# Mutating an antibody Fv against a SUI1 homolog

The target was the protein translation factor SUI1 homolog from Candidatus Lokiarchaeota archaeon.

Target sequence: MSICPKCSLPKELCVCGDIEQEESQIKIRVVKRKYGRVVTLIEGLETGVMKDIVNKLKTKCACGGTNKKDHLELQGDHRHVAKDFLIHTGYSEDKILVQ

Starting Fv (heavy chain H: and light chain L:, each numbered sequentially): VH: QVQLQQSGAELVKPGASVKLSCKASGYTFTYYYMYWVKQRPGQGLEWIGEILPGNDDTNFNEKFKSKATLTVDKSSSTAYMQLSSLTSEDSAVYYCTRRGIRDYWGQGTLVTVSA VL: DIQMTQSPASLSVSVGETVTITCRASENIEGFLAWYQQKQGKSPQLLVYAANNLNDGVPSRFSGSGSGTQYSLKINSLQSEDFGSYYCQHSYDDPLTFGGGTKLEIK

Co-folded model of the target and the binder:
Amino acid sequence: MSICPKCSLPKELCVCGDIEQEESQIKIRVVKRKYGRVVTLIEGLETGVMKDIVNKLKTKCACGGTNKKDHLELQGDHRHVAKDFLIHTGYSEDKILVQ
Amino acid sequence: QVQLQQSGAELVKPGASVKLSCKASGYTFTYYYMYWVKQRPGQGLEWIGEILPGNDDTNFNEKFKSKATLTVDKSSSTAYMQLSSLTSEDSAVYYCTRRGIRDYWGQGTLVTVSA
Amino acid sequence: DIQMTQSPASLSVSVGETVTITCRASENIEGFLAWYQQKQGKSPQLLVYAANNLNDGVPSRFSGSGSGTQYSLKINSLQSEDFGSYYCQHSYDDPLTFGGGTKLEIK
Repeated sequence: MSICPKCSLPKELCVCGDIEQEESQIKIRVVKRKYGRVVTLIEGLETGVMKDIVNKLKTKCACGGTNKKDHLELQGDHRHVAKDFLIHTGYSEDKILVQ
Repeated sequence: QVQLQQSGAELVKPGASVKLSCKASGYTFTYYYMYWVKQRPGQGLEWIGEILPGNDDTNFNEKFKSKATLTVDKSSSTAYMQLSSLTSEDSAVYYCTRRGIRDYWGQGTLVTVSA
Repeated sequence: DIQMTQSPASLSVSVGETVTITCRASENIEGFLAWYQQKQGKSPQLLVYAANNLNDGVPSRFSGSGSGTQYSLKINSLQSEDFGSYYCQHSYDDPLTFGGGTKLEIK
């Protein structure tokens, strides 16, 4: 299996050459749910890579999480860990909005 | 730059079918859902359904499930919507839209159903 | 289905006034809400995404706010080019649904 040296994803999932478009904007934010629980939402990722990214983030944050049709969810407030992870993966920092 | 170029206006008779096209450029066609929206004159916007070109996953508004068929041609980065058994209720402008955190819209295709 | 109730249905206002358009979702949509402007004969144009983010090139007199079930679009210092129809849309769950629209007319 080939691994991209820049983003550490398998080459078939690598987006380093594919995401130079304006639509690569990523938003990381928190929402409050029932019983005071907090969830981190990550919007703007391509559907082809979301499952791999959520699995790696769940491991890194030691938290639950799932992918939805067009965003990821992580249990708890993991905004800064998620931003750092995505930058390390190869996403440009100026394309990531944390709220 | 994301662009969605839709096919030209259609004048069709009741009972016929029409196939509308939406050619995409400026992004990876297989990575984002393409959805379709109906707008009748003086009325609001209705979501018809969507398709993910990468695996042909489709989801429909139940209202349109028997009216619309969604397909794609990956080699030309073109999405299609076929509308069947046309009636005057189907006269509208139809938009294709690439779904994302920021949606991008085509220019619309006018369909007129007239005897 | 999540229903979007948009108000008012129409407004007639003068240049320079401030306008607020509201949109209420029938259930919590967690900020998955967009605002569109549609001028006659044109496709909808994105103004605000993810409840409160201004799209590129949109004048700063526009702003979006809200959370949960209640959302607003505010236009400060209305300009003559701002007339047209405005729609909210949620993207929280299928089917995607739109507000009924607000027709903004300039006196």

All structures and binding effects reported here were computed, and none was measured.

## Variant 1: H:p.Asp103Lys

The H:p.Asp103Lys change in CDR-H3 was predicted to hurt binding. H:Asp103 had no stable contact with the target, and the lysine variant could not be placed reliably, so the contacts did not explain the loss. The starting Fv remained the template, the design on which the next mutation was made.

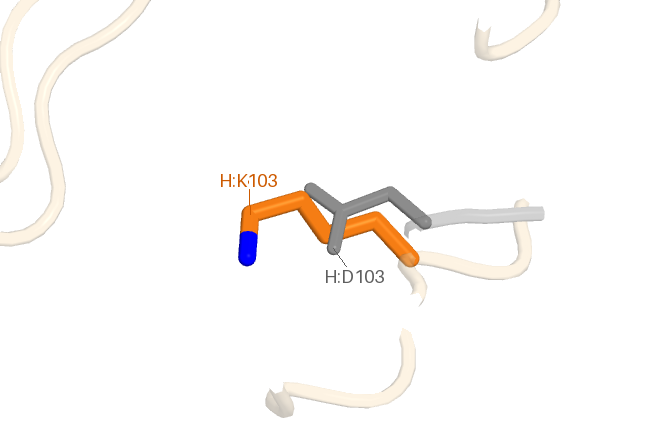
H:p.Asp103Lys, with the old side chain gray and the new one orange; target residues are blue in the close-ups, but none lies near enough to appear here. Throughout, dashed lines are the polar contacts of just the one model drawn; the discussion ignores those that don't recur across predictions.

## Variant 2: L:p.Asp94Ala

Judged against the template, the L:p.Asp94Ala variant's predicted hold on the target was looser. L:Asp94 in CDR-L3 had formed a salt bridge with target Lys69. The variant's pose was uncertain, but alanine cannot pair with a charge, which probably accounted for the loss. The aspartate stayed.

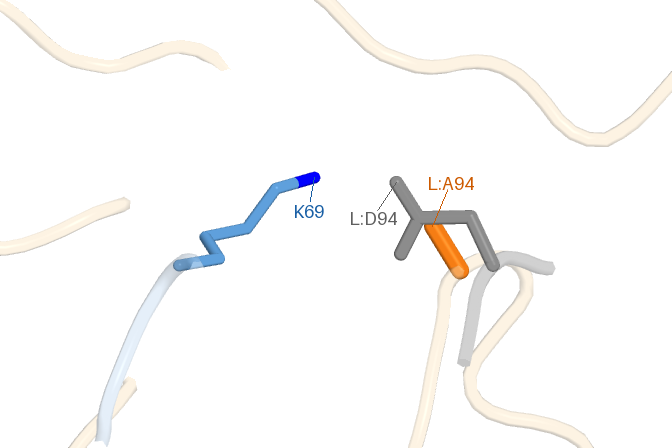
L:p.Asp94Ala superposed on the template's pose, with target Lys69.

## Variant 3: H:p.Ile101Asp

Binding was modelled for H:p.Ile101Asp, which weakened it. H:Ile101 in CDR-H3 had rested against target Gly44, and no dependable pose emerged with aspartate. Glycine leaves its backbone open to a nonpolar neighbor, whereas a carboxylate there would plausibly shed water without finding a partner. The isoleucine was kept.

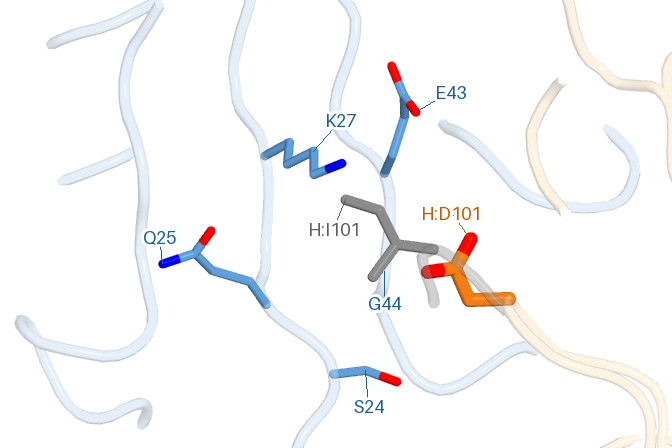
H:p.Ile101Asp with target Ser24, Gln25, Lys27, Glu43 and Gly44.

## Variant 4: H:p.Tyr104Ile

The H:p.Tyr104Ile change reduced predicted binding. H:Tyr104, at the end of CDR-H3, had only grazed target Glu22, and the variant's placement was unresolved. So faint a contact offered little explanation, though the ring may have supported the loop. The template was unchanged.

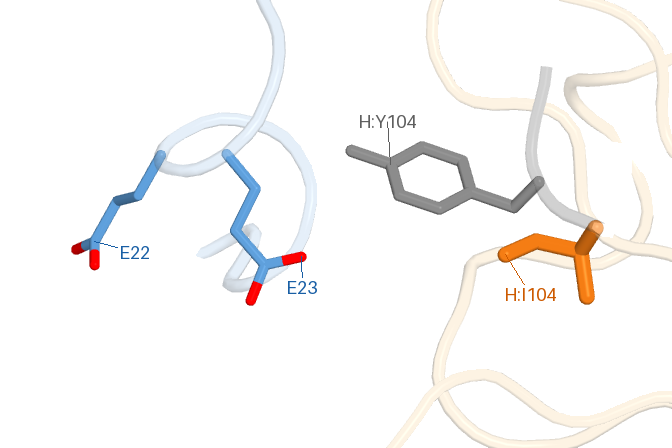
H:p.Tyr104Ile with target Glu22 and Glu23.

## Variant 5: L:p.Gly31Asp

Compared with the template, L:p.Gly31Asp was expected to hold the target less firmly. L:Gly31 in CDR-L1 had made no lasting target contact, and the variant gave no trustworthy pose. The contacts left the cause open; the loop may have needed glycine's small size or flexibility. The mutation was dropped.

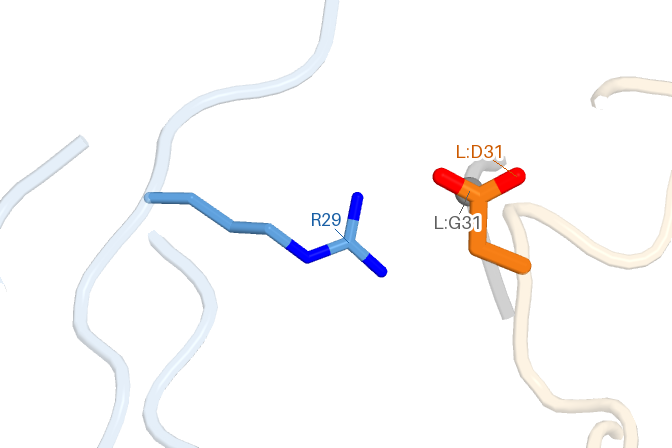
L:p.Gly31Asp with target Arg29.

## Variant 6: H:p.Tyr32Asp

Binding was computed for H:p.Tyr32Asp and came out weaker. H:Tyr32 in CDR-H1 had packed against target Glu46. The variant could not be positioned with confidence, but a short, negative side chain would likely give up that packing and repel the glutamate. The tyrosine stayed.

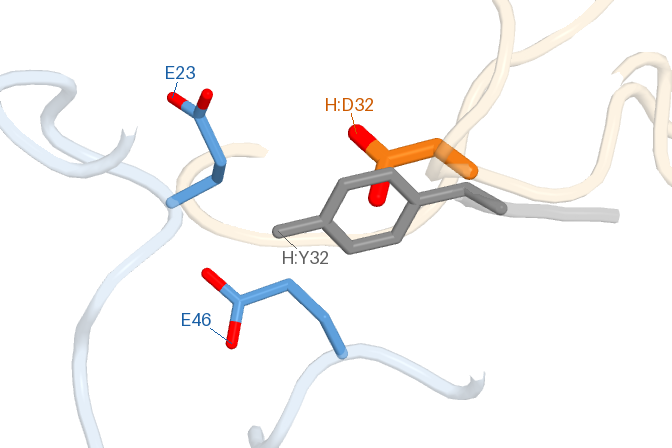
H:p.Tyr32Asp superposed on the template's pose, with target Glu23 and Glu46.

## Variant 7: L:p.Glu30Asp

The L:p.Glu30Asp change was predicted to help binding. Both residues at this CDR-L1 position made a backbone hydrogen bond to target Arg29 and a salt bridge with target Arg33, while lying near the like charge of target Glu73.

The differences arose elsewhere. H:Arg99 gained packing against target Lys69 and a hydrogen bond to its backbone, and L:Tyr92 gained a hydrogen bond to target Arg33, while L:Asn53 lost its bond to target Lys27. Keeping the charge on a shorter side chain may have let the Fv settle more favorably. This variant became the template.

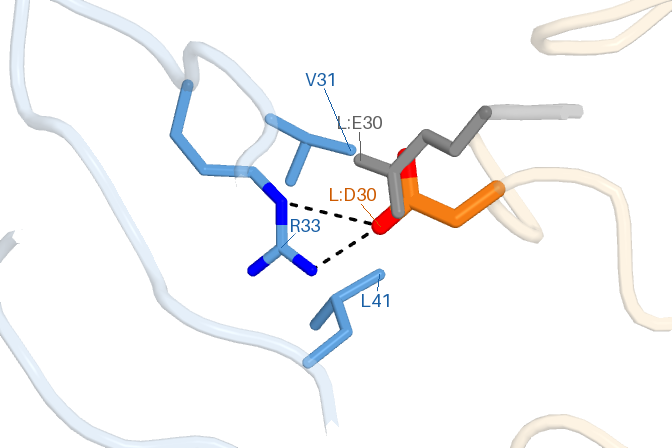
L:p.Glu30Asp with target Val31, Arg33 and Leu41.

## Variant 8: H:p.Glu50Tyr

Against the new template, the H:p.Glu50Tyr variant's modelled hold was far looser. H:Glu50 in CDR-H2 had formed a salt bridge with target Lys69, and the tyrosine variant had no reliable pose. Lost charge pairing, added bulk or both could have been responsible. Together with variant 2, this suggested that the lysine favored acidic partners from both chains. The glutamate was retained.

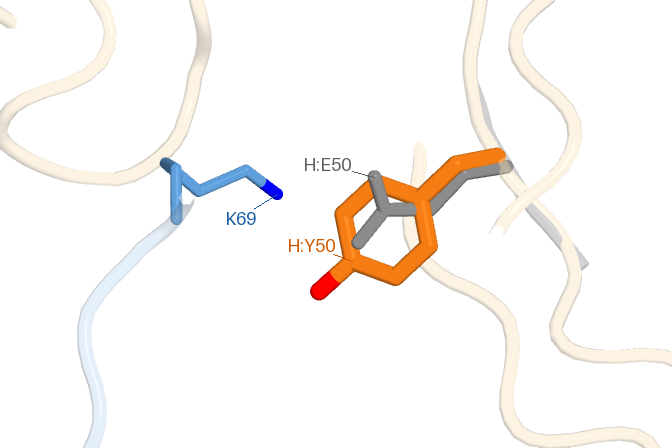
H:p.Glu50Tyr superposed on the template's pose, with target Lys69.

## Variant 9: H:p.Tyr33Gln

Binding was evaluated for H:p.Tyr33Gln, which sharply weakened it in the prediction. H:Tyr33 in CDR-H1 had packed against Thr47 in a target helix and reached it with a backbone hydrogen bond. The variant's pose was uncertain. Glutamine has the same backbone, so the missing flat ring was the likelier cause. The template stood.

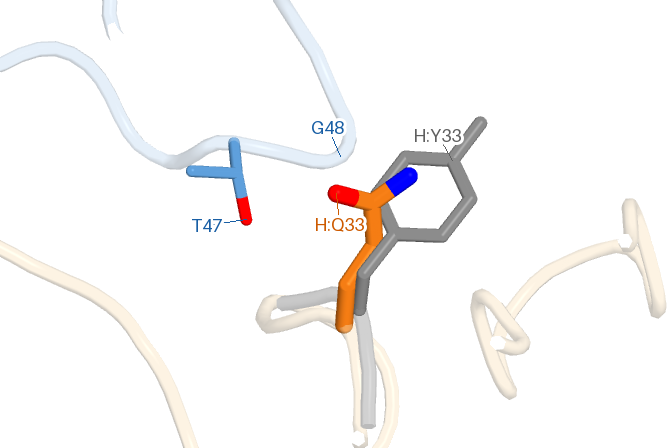
H:p.Tyr33Gln superposed on the template's pose, with target Thr47 and Gly48.

## Variant 10: H:p.Leu52Val

The H:p.Leu52Val change was predicted to be neutral for binding. H:Leu52 in CDR-H2 had packed against target Gly48, while the shorter valine made no persistent contact. H:Tyr33 picked up packing on that glycine, perhaps compensating. H:Arg99 lost its packing and hydrogen bond with target Lys69, but also moved clear of its like charge. The leucine was kept.

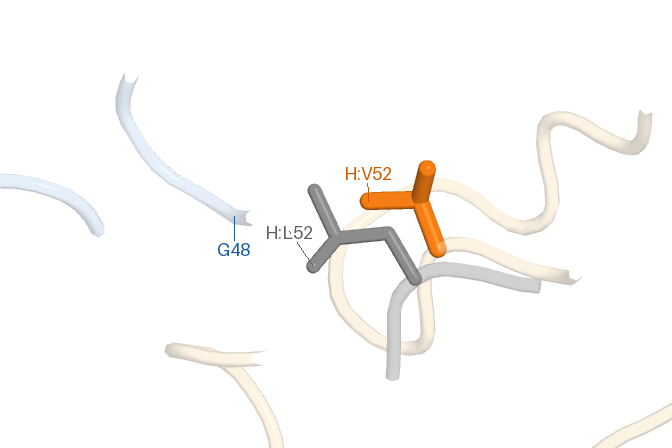
H:p.Leu52Val with target Gly48.

## Variant 11: H:p.Tyr32Arg

Judged against the template, the H:p.Tyr32Arg variant's computed hold was neither firmer nor looser. H:Tyr32 had by now been packing against target Glu22 and Glu46. Arginine kept the Glu46 packing and formed a salt bridge with Glu22.

Elsewhere, H:Asp57 gained a salt bridge with target Lys51, and H:Tyr31 traded packing on target Glu46 for Glu12. H:Arg99 lost backbone-mediated hydrogen bonds with target Thr47 and Lys69. Gains and losses apparently cancelled, and the mutation was not carried forward. Unlike aspartate, a long, positive side chain seemed acceptable among these acids.

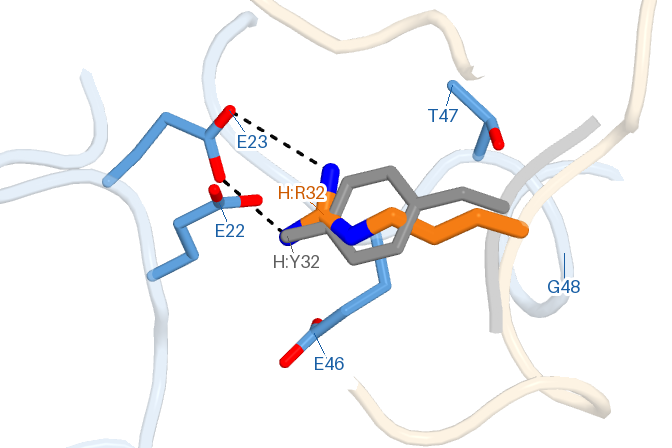
H:p.Tyr32Arg with target Glu22, Glu23, Glu46, Thr47 and Gly48.

## Variant 12: H:p.Tyr31Arg

Binding was modelled for H:p.Tyr31Arg, which greatly strengthened it. H:Tyr31 in CDR-H1 had packed against target Leu13 and Glu46, hydrogen-bonded to the backbone of target Cys14, and shared a backbone-to-backbone bond with target Gly48.

Arginine kept those bonds, packed against target Val15 and Glu46, and added a salt bridge with Glu46 and a hydrogen bond to the backbone of target Asp18. H:Tyr33 also gained packing on target Gly48. Arginine probably suited the site because its long stem could pack while its positive tip engaged acids and backbone carbonyls. This variant became the template.

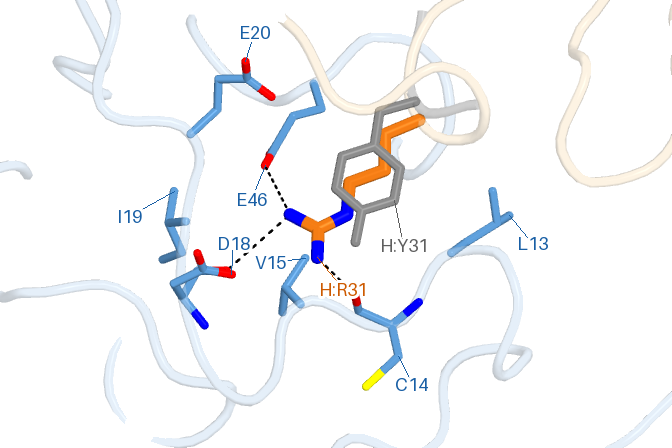
H:p.Tyr31Arg with target Leu13, Cys14, Val15, Asp18, Ile19, Glu20 and Glu46.

## Variant 13: H:p.Asp103Lys

The H:p.Asp103Lys change, made on the updated template, was predicted to help binding. H:Asp103 had still lacked a stable target contact, whereas lysine formed a salt bridge with target Asp70. H:Arg98 gained a salt bridge with target Glu23, and L:Phe32 shifted its packing from target Asp70 to Leu41.

The same mutation had lowered predicted binding in variant 1. Possibly L:Asp30, H:Arg31 or both had since settled the complex so that the lysine could reach its partner. The mutation was carried forward.

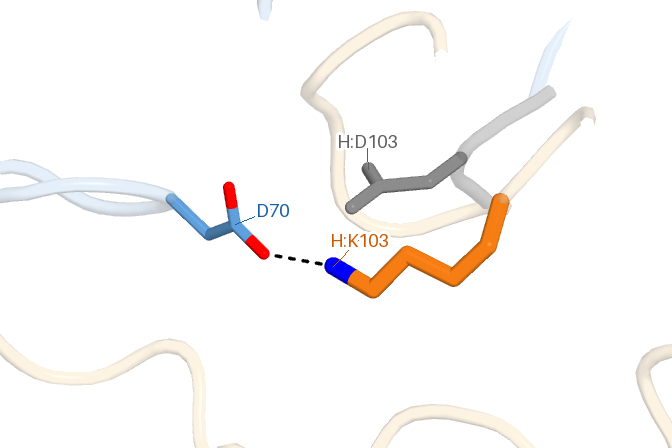
H:p.Asp103Lys with target Asp70.

## Variant 14: H:p.Arg31Glu

Relative to the template, the H:p.Arg31Glu variant's predicted hold was much looser. In this template, H:Arg31 had packed against target Leu13, Val15 and Glu46, bonded to the Cys14 backbone and formed a salt bridge with Asp18. Glutamate kept only the backbone-to-backbone bond with target Gly48, and H:Arg98 lost its bridge to target Glu23. The ordering of arginine, tyrosine and glutamate suggested that this acidic site rewarded positive charge and resisted negative charge. The arginine stayed.

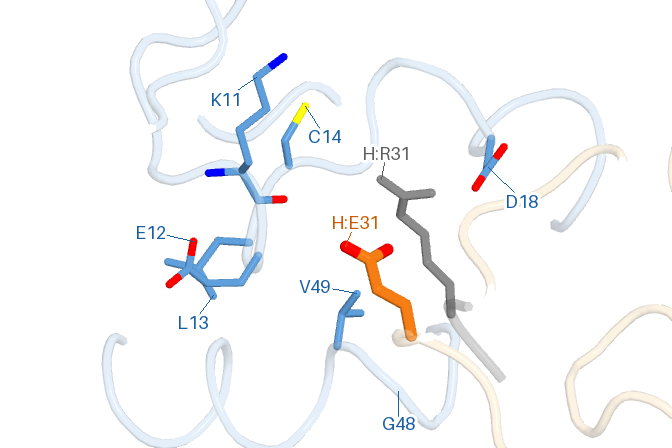
H:p.Arg31Glu with target Lys11, Glu12, Leu13, Cys14, Asp18, Gly48 and Val49.

## Variant 15: H:p.Tyr33His

Binding was computed for H:p.Tyr33His, which neither helped nor hurt it. Histidine preserved the tyrosine's packing and backbone hydrogen bond with target Thr47 and added a further bond to that residue. It lost the packing on target Gly48, and H:Arg99 lost its backbone bond to target Thr47. Set beside glutamine, this suggested that a ring mattered more than the tyrosine hydroxyl. The template was unchanged.

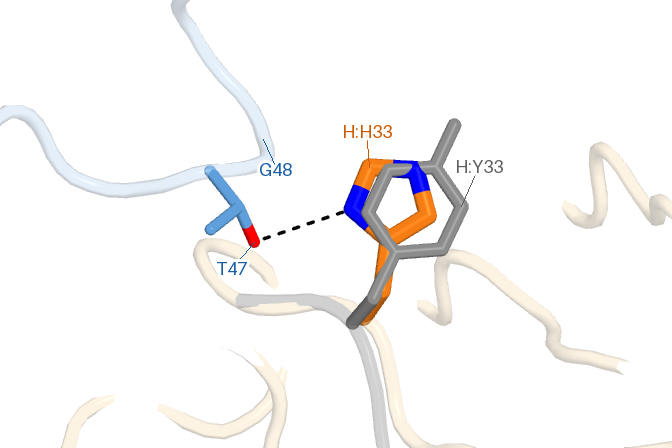
H:p.Tyr33His with target Thr47 and Gly48.

## The resulting design

The best design was variant 13, carrying L:p.Glu30Asp, H:p.Tyr31Arg and H:p.Asp103Lys. Its predicted binding was far better than that of the starting Fv, and its interface was modelled with confidence.

Final Fv: VH: QVQLQQSGAELVKPGASVKLSCKASGYTFTRYYMYWVKQRPGQGLEWIGEILPGNDDTNFNEKFKSKATLTVDKSSSTAYMQLSSLTSEDSAVYYCTRRGIRKYWGQGTLVTVSA VL: DIQMTQSPASLSVSVGETVTITCRASENIDGFLAWYQQKQGKSPQLLVYAANNLNDGVPSRFSGSGSGTQYSLKINSLQSEDFGSYYCQHSYDDPLTFGGGTKLEIK

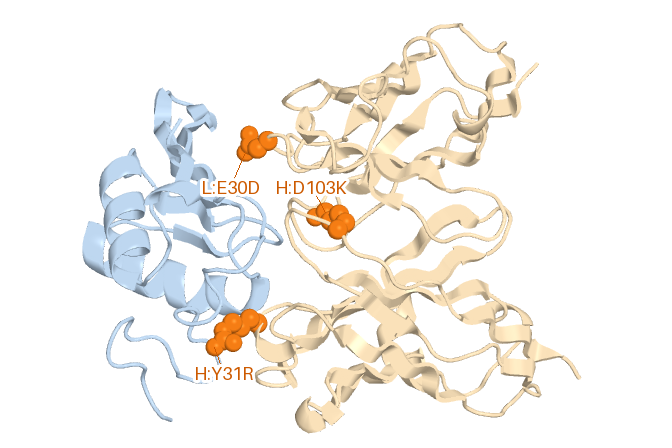
The whole final complex, with the target pale blue, the binder pale orange and the side chains that differ from the start as orange spheres.

## What this target wants from a binder

The predictions favored charges matched to each patch of the target. Arginine at H:31 suited the acidic region around target Asp18 and Glu46, and H:Arg98 paired with target Glu23. Target Lys69 favored acids at H:50 and L:94, while target Arg33 paired with an acid at L:30, preferably aspartate. Lysine at H:103 reached target Asp70, but helped only once the other two mutations were present.

For packing, the predictions favored a ring at H:33 against target Thr47, isoleucine at H:101 against target Gly44, and tyrosine or arginine at H:32 against target Glu46. H:52 tolerated a smaller side chain. In the final model, L:Phe32, L:Tyr92 and H:Arg99 also carried much of the interface, though none was mutated.

The predictions argued against acids at H:31, H:32 and H:101, against removing the acidic partners of target Lys69, and against losing the ring at H:33. They also disfavored the replacements tried for L:Gly31 and H:Tyr104, so a residue with little target contact was not necessarily free to change.